# Substitutions in a minibinder against the bacterial arginine repressor

Target, bacterial arginine repressor: MPTAKQTRHNMIRNVLRDERIDTHESMAGALSRHGIDVSQSTLSKDLRELSVVRVPQADGGFRYSLSDGVQHVDRGVLERELRDYVTEVDRAGNIIVIKTLSGHAQAVCEAVDRMAWPEVMGTLAGENTIFVISATPTQSQGLSVRMENLTGLSAGKDS

Starting binder: MSATEAVRRVQRAIERARTSAELRERRRRRGEPMDESMVEFARALADAIGLPFDRERADVLLDIVESAGFRVRFRPRS

In silico complex, binder last:
Amino acid sequence: MPTAKQTRHNMIRNVLRDERIDTHESMAGALSRHGIDVSQSTLSKDLRELSVVRVPQADGGFRYSLSDGVQHVDRGVLERELRDYVTEVDRAGNIIVIKTLSGHAQAVCEAVDRMAWPEVMGTLAGENTIFVISATPTQSQGLSVRMENLTGLSAGKDS
Amino acid sequence: MSATEAVRRVQRAIERARTSAELRERRRRRGEPMDESMVEFARALADAIGLPFDRERADVLLDIVESAGFRVRFRPRS
């Protein structure tokens, strides 16, 4: 039998697949229509654990979305994707600049989203470059260390 | 490419896109509350790239960034 949390997470995935959701309130309402009542704090934890992000809608605004579809993958797989495709990491203030192999910025951006690091507020993805935005320079610095350790690109830096 | 050069490229892309954004300007939804996660992300982004932040035009900033060729994704707030 699935746990109550697994049941709730499955319903969240189903709702995001079938409906346009753009607020916590809309998600909570959809869950309530399906017989699941949750607090705002529980819902926020669920959305974080499911790596939900907000993405642009065709008619304006931003909707909730699963990072790359319907399932989480092993963290080790995500780490290998970052090691394989990231070619440069640098930082200024509260922004990290990531260079990728040509054509791989979207995949790297998705891997970053799915790592669910609390320091990440959001990303901008160009063709070969990703900008990772944190709320503060301190958070960005901590995230830069994580990225450098994962990718091996800081092999020459002293810690 | 250094982070400083990357930030300058974003600034230049935004400058070029600003003219196009005027032609594609969307009406702001009247009476709707500001989306807190969008406002917070836009503030952090404006700070990162050295642009002044106007919370009432947070959505316009993100639209300009999209128009400049960058795909924007950000987290819902807890």
């Amino acid at each position: 039998m699935p746990t109550a949390k697994q049941t709730r997470h499955n319903m969240i995935r189903n709702v995001l697949r079938d409906e346009r959701i753009d607020t916590h309130e809309s998600m909570a309402g959809a869950l309530s229509r399906h017989g699941i009542d949750v607090s705002q704090s529980t819902l926020s934890k669920d959305l974080r654990e499911l790596s939900v992000v907000r993405v642009p809608q065709a008619d304006g605004g931003f909707r909730y979305s699963l990072s790359d579809g319907v399932q989480h993958v092993d963290r080790g797989v995500l780490e290998r994707e970052l090691r394989d495709y990231v070619t440069e990491v640098d930082r200024a203030g509260n922004i990290i600049v990531i260079k990728t192999l040509s054509g791989h910025a979207q995949a790297v951006c998705e891997a970053v989203d799915r790592m669910a690091w609390p320091e990440v507020m959001g990303t901008l993805a160009g063709e070969n470059t990703i900008f990772v935005i944190s709320a503060t320079p301190t958070q960005s610095q901590g995230l830069s260390v994580r990225m450098e350790n994962l990718t091996g690109l800081s092999a020459g830096k002293d810690s | 490419m250094s982070a400083t050069e990357a930030v300058r490229r974003v600034q230049r892309a935004i400058e070029r896109a600003r003219t196009s954004a005027e032609l594609r300007e969307r009406r702001r939804r009247r009476g709707e509350p500001m989306d807190e996660s969008m406002v917070e992300f836009a503030r952090a982004l404006a700070d990162a790239i050295g642009l002044p932040f106007d919370r009432e035009r947070a959505d316009v900033l993100l639209d300009i960034v999209e128009s400049a060729g960058f795909r924007v994704r950000f987290r819902p707030r807890s």

All structures and binding effects described here were computed, and none is an experimental finding.

## Helix 3 and the binder's strand

In the first trial, the A48->G variant was predicted to bind far better and became the working design. In helix 3, A48 had rested against target I95, whereas glycine only grazed N94 and I95. The backbones of binder R77 and S78 gained hydrogen bonds to target S44. Removing the methyl group may have let the binder settle differently.

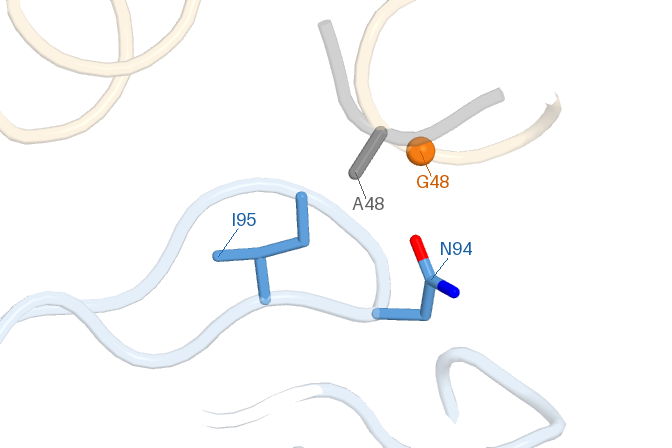
A48->G near target N94 and I95, with the old side chain gray, the new one orange and target residues blue. Each close-up shows one of several predicted models, with close polar atoms joined by dashes; the description keeps to bonds found in a majority of the models.

A3->L + F74->L seemed strongly unfavorable to predicted binding and was dropped. In helix 1, L3 kept alanine's nonpolar contacts but lost its backbone hydrogen bond to target D90. In the strand, F74 had lain against target R54 and F62, with a backbone hydrogen bond to R54; leucine only brushed M121 and G122. The salt bridge from binder D35 to target R54 also disappeared. Either substitution could have been responsible.

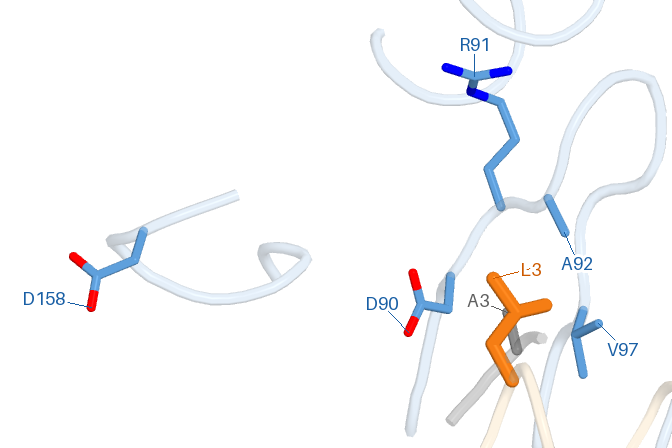
A3->L beside target D90, R91, A92 and V97.

V72->G was a large predicted setback and was rejected. This strand valine had fitted against target F62 and L124, and with glycine the binder could not be placed reliably. Glycine probably removed a hydrophobic anchor and loosened the strand.

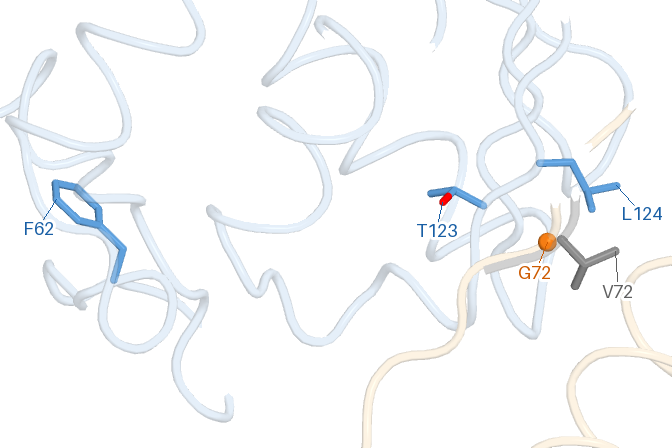
V72->G beside target F62, T123 and L124.

## The sheet around target V97 and F131

Introduced together, V7->I + F70->Y improved the predicted affinity, and both entered the working design. In helix 1, V7 had touched target I95, and the longer isoleucine also reached V97 and F131. In the loop before the strand, tyrosine kept phenylalanine's contact with target F131 and added G126. Fuller coverage of this hydrophobic surface plausibly helped, although neither substitution was tested alone.

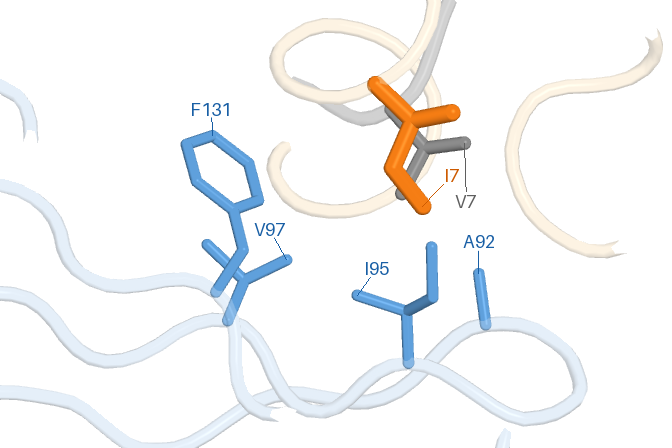
V7->I with target A92, I95, V97 and F131.

In the presence of A3->W + V72->E, modelled binding appeared greatly diminished, and the pair was discarded. No dependable complex emerged. Tryptophan may have been too bulky for alanine's place against target D90, R91 and V97, while glutamate put a charge where valine had met nonpolar F62 and L124. Either could explain the result.

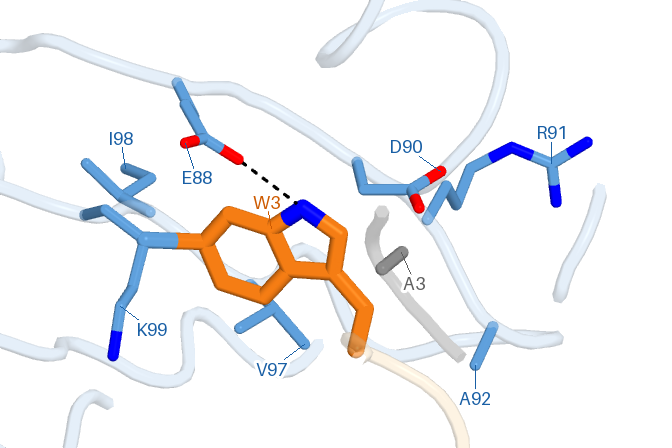
A3->W near target D90, R91, A92 and V97.

## The C-terminal segment and the middle helices

The A6->E + P76->L variant was predicted to bind about equally well and was not retained. In helix 1, A6 had touched target F131; glutamate added V97 and a salt bridge to K99. In the tail, leucine supplied a backbone hydrogen bond to target V52, which proline cannot donate, and exchanged contacts with L47 and V53 for R54. Binder S37 lost its hydrogen bond to target R54, so gains and losses may have cancelled.

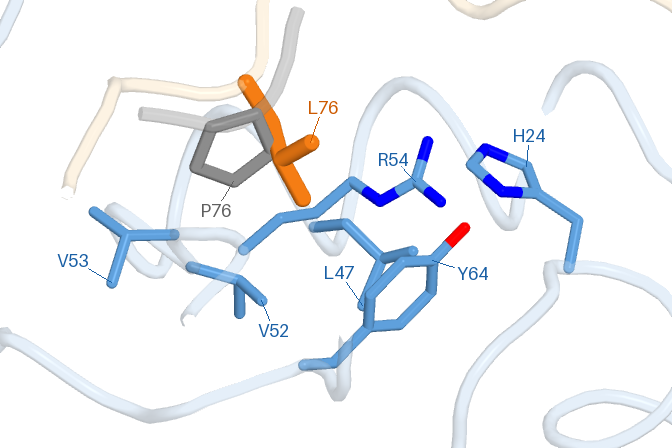
P76->L among target V52, V53, R54 and Y64.

R73->I + R77->N seemed unfavorable to computed binding and was left out. Isoleucine preserved the strand's backbone hydrogen bond to target T123 but could not replace arginine's salt bridge to D113. Position 77, in the tail, made only marginal contacts before and after. The lost charge pair was a plausible cause, though binder I7 also lost contact with target F131.

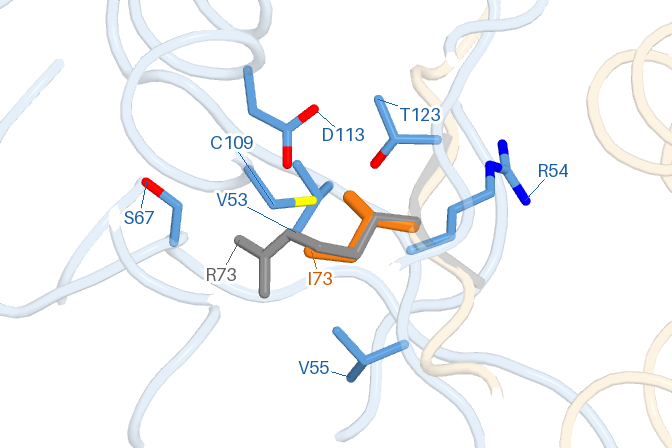
R73->I near target V53, V55, D113 and T123.

L45->T was likely a wash for predicted binding, and leucine stayed. From helix 3, L45 had pressed against target L124 and I133, which the shorter, more polar threonine scarcely reached. Binder V72 also lost contact with target L124. The contacts did not explain why this was tolerated.

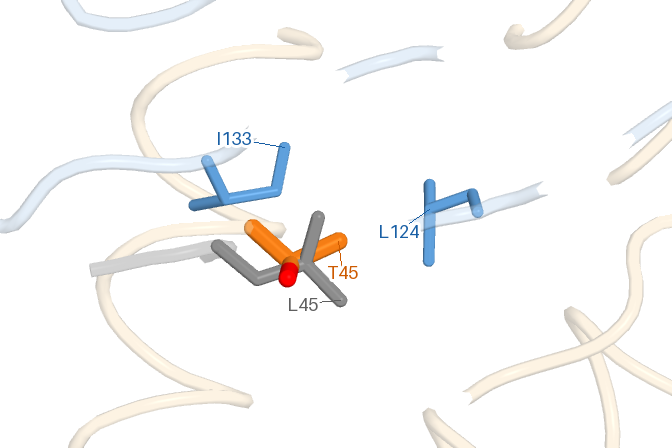
L45->T facing target L124 and I133.

With E66->F, the predicted affinity was conserved, and the working design was unchanged. In helix 4, phenylalanine extended glutamate's contact with target P56 to Q57 and A58. Binder Y70 and V72, however, lost contact with target F131 and F62, respectively, perhaps offsetting the added surface.

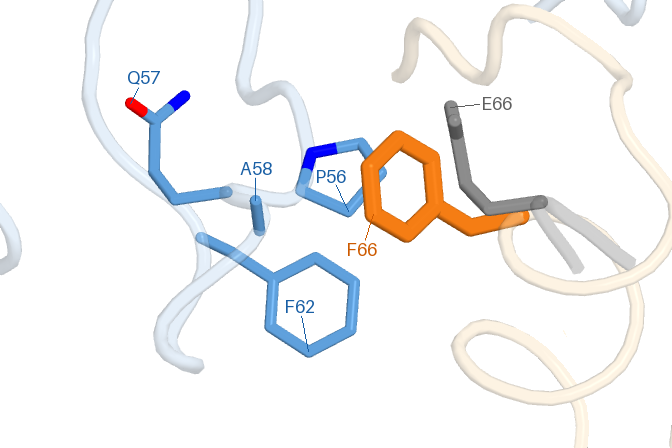
E66->F alongside target P56, Q57, A58 and F62.

## Helix 1 and the interface margins

With A3->I, modelled binding appeared diminished, so alanine was kept. Isoleucine added contact with target A92 but lost the backbone hydrogen bond to D90, and binder I7 came away from target I95, V97 and F131. This single substitution suggested that extra bulk at position 3 props helix 1 off the sheet.

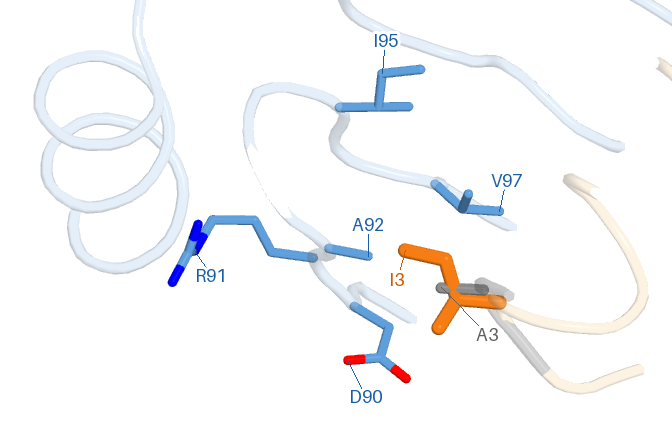
A3->I against target D90, R91, A92, I95 and V97.

The E66->R + R71->E variant was predicted to bind about the same and was set aside. The pose shifted: R66 left target P56 and formed a salt bridge with D18, while E71 paired with target R17 and kept the strand's backbone hydrogen bond to A125. Binder D35 and S37 lost their links to target R54. The new charge pairs apparently replaced old interactions without a net gain.

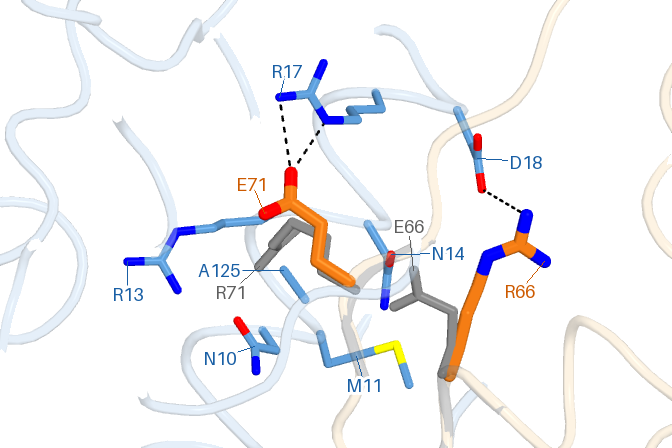
E66->R + R71->E near target R17, D18 and A125, with the old binder laid onto the new pose.

R28->E seemed inconsequential for predicted binding and was not adopted. From helix 2, arginine had touched target D59 and G60, whereas glutamate made no lasting contact. That loop interaction probably contributed little.

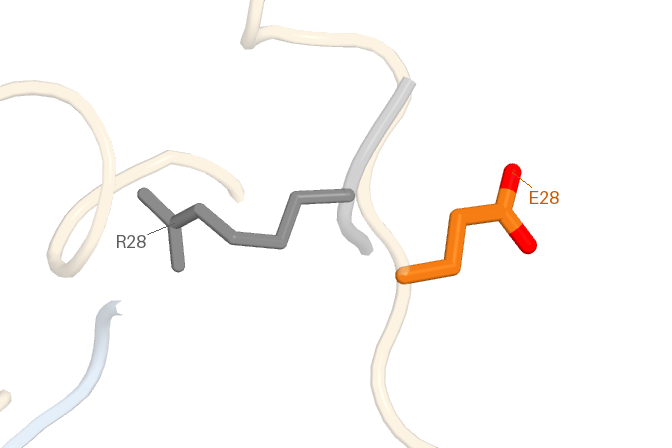
R28->E, with the old binder laid onto the new pose and no target residue close enough to draw.

A6->L was a predicted setback and was rejected. Leucine extended alanine's contact with target F131 to V97 and K99. Glutamate had reached the same residues in a tolerated pair, but could also form a salt bridge with K99. Bulk without that compensation may have fitted poorly, though the contacts alone did not establish this.

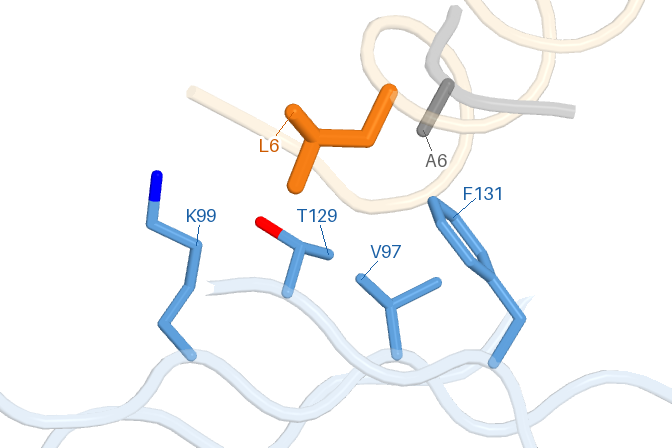
A6->L near target V97, K99, T129 and F131.

Introduced into the binder, A3->L + V65->I severely compromised the predicted affinity, and neither was kept. In helix 4, isoleucine touched target L124 as valine had. L3 lost contact with target D90, including the hydrogen bond, and binder I7 again parted from target I95, V97 and F131. The resemblance to A3->I implicated position 3, without excluding a cost from V65->I.

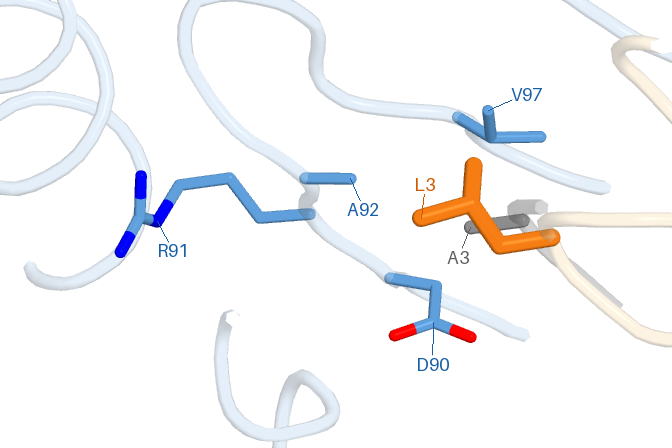
A3->L next to target D90, R91, A92 and V97.

In the presence of R28->L, computed binding appeared unaffected, and arginine remained. Like glutamate, leucine gave up the contacts with target D59 and G60, supporting the inference that they were dispensable.

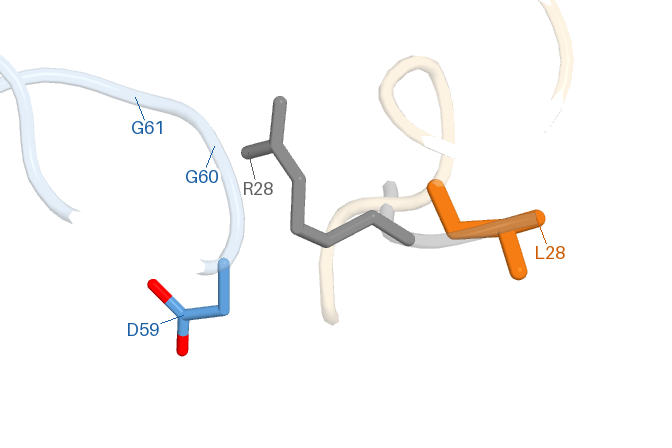
R28->L near target D59, G60 and G61.

## The sheet face and the tail

The A6->T + L23->Y variant was predicted to bind better and became the working design. Threonine kept alanine's contact with target F131 and added V97, without extending to K99. Position 23, in helix 2, had no persistent target contact with either residue. A compact threonine may have suited the sheet, but an indirect effect of tyrosine was also possible.

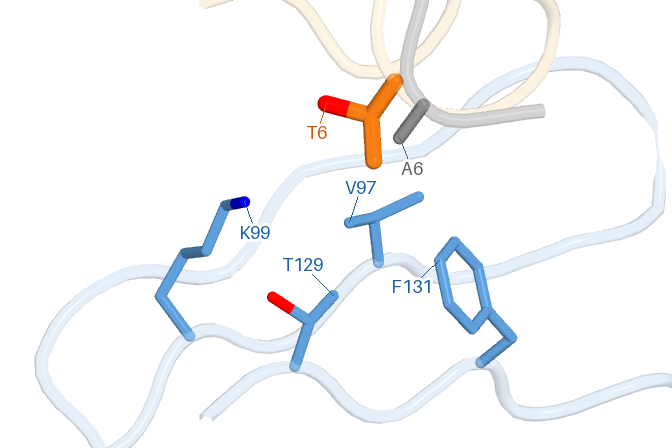
A6->T near target V97, K99, T129 and F131.

T6->A + R77->H seemed to leave predicted binding about the same and was not carried forward. Alanine touched target V97 and F131 just as threonine had, casting doubt on a specific need for threonine. Histidine lost arginine's salt bridge to target E25, while its backbone kept the hydrogen bond to H24 and added one to S44.

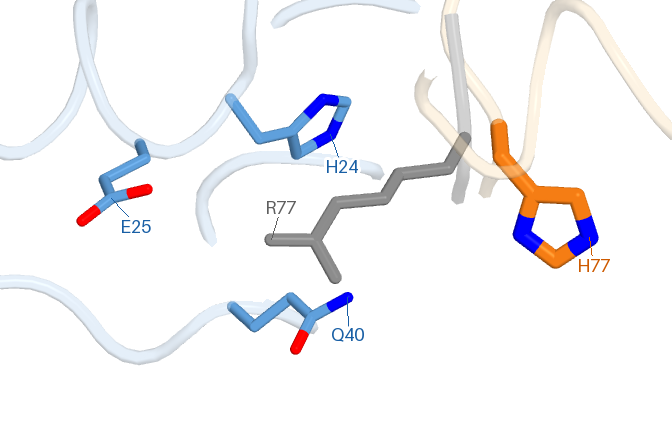
R77->H near target H24, E25 and Q40.

## The interface as a whole

The best design carried A6->T + V7->I + L23->Y + A48->G + F70->Y. It was predicted to bind far better than the starting binder, with a confidently modelled interface.

Final binder: MSATETIRRVQRAIERARTSAEYRERRRRRGEPMDESMVEFARALADGIGLPFDRERADVLLDIVESAGYRVRFRPRS

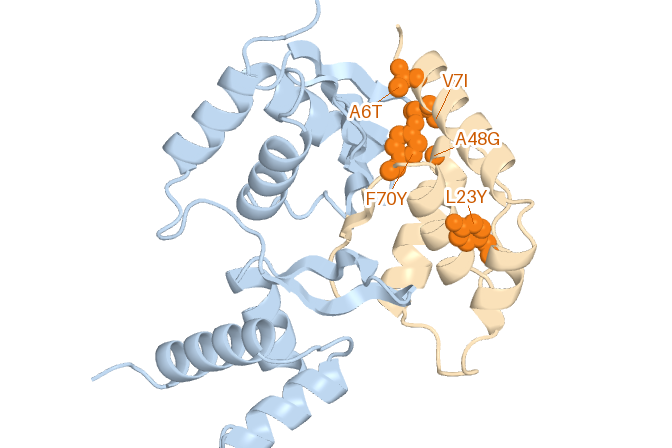
The final complex, with the target pale blue, the binder pale orange and side chains that differ from the start as orange spheres.

The predictions favored a binder strand, residues 71 to 75, whose backbone hydrogen-bonds to target A125, T123, R54 and M121. Its side chains supplied a hydrophobic V72 against target F62 and L124, an aromatic F74 against R54 and F62, and a positive R73 opposite D113. The evidence for F74 and R73 came only from paired substitutions.

On the target's I95, V97 and F131 surface, the predictions favored close nonpolar contact from binder I7 and Y70, with alanine at position 3 and a compact residue at 6. Glycine was preferred to alanine at binder position 48, beside target N94 and I95. Binder F41 and M38 added hydrophobic contacts but were never varied.

The changes to avoid were enlarging binder position 3, placing leucine at 6, and removing the nonpolar side chain at 72. Binder positions 28, 45 and 66 tolerated the substitutions tried, and extra contacts or salt bridges did not by themselves ensure better predicted binding.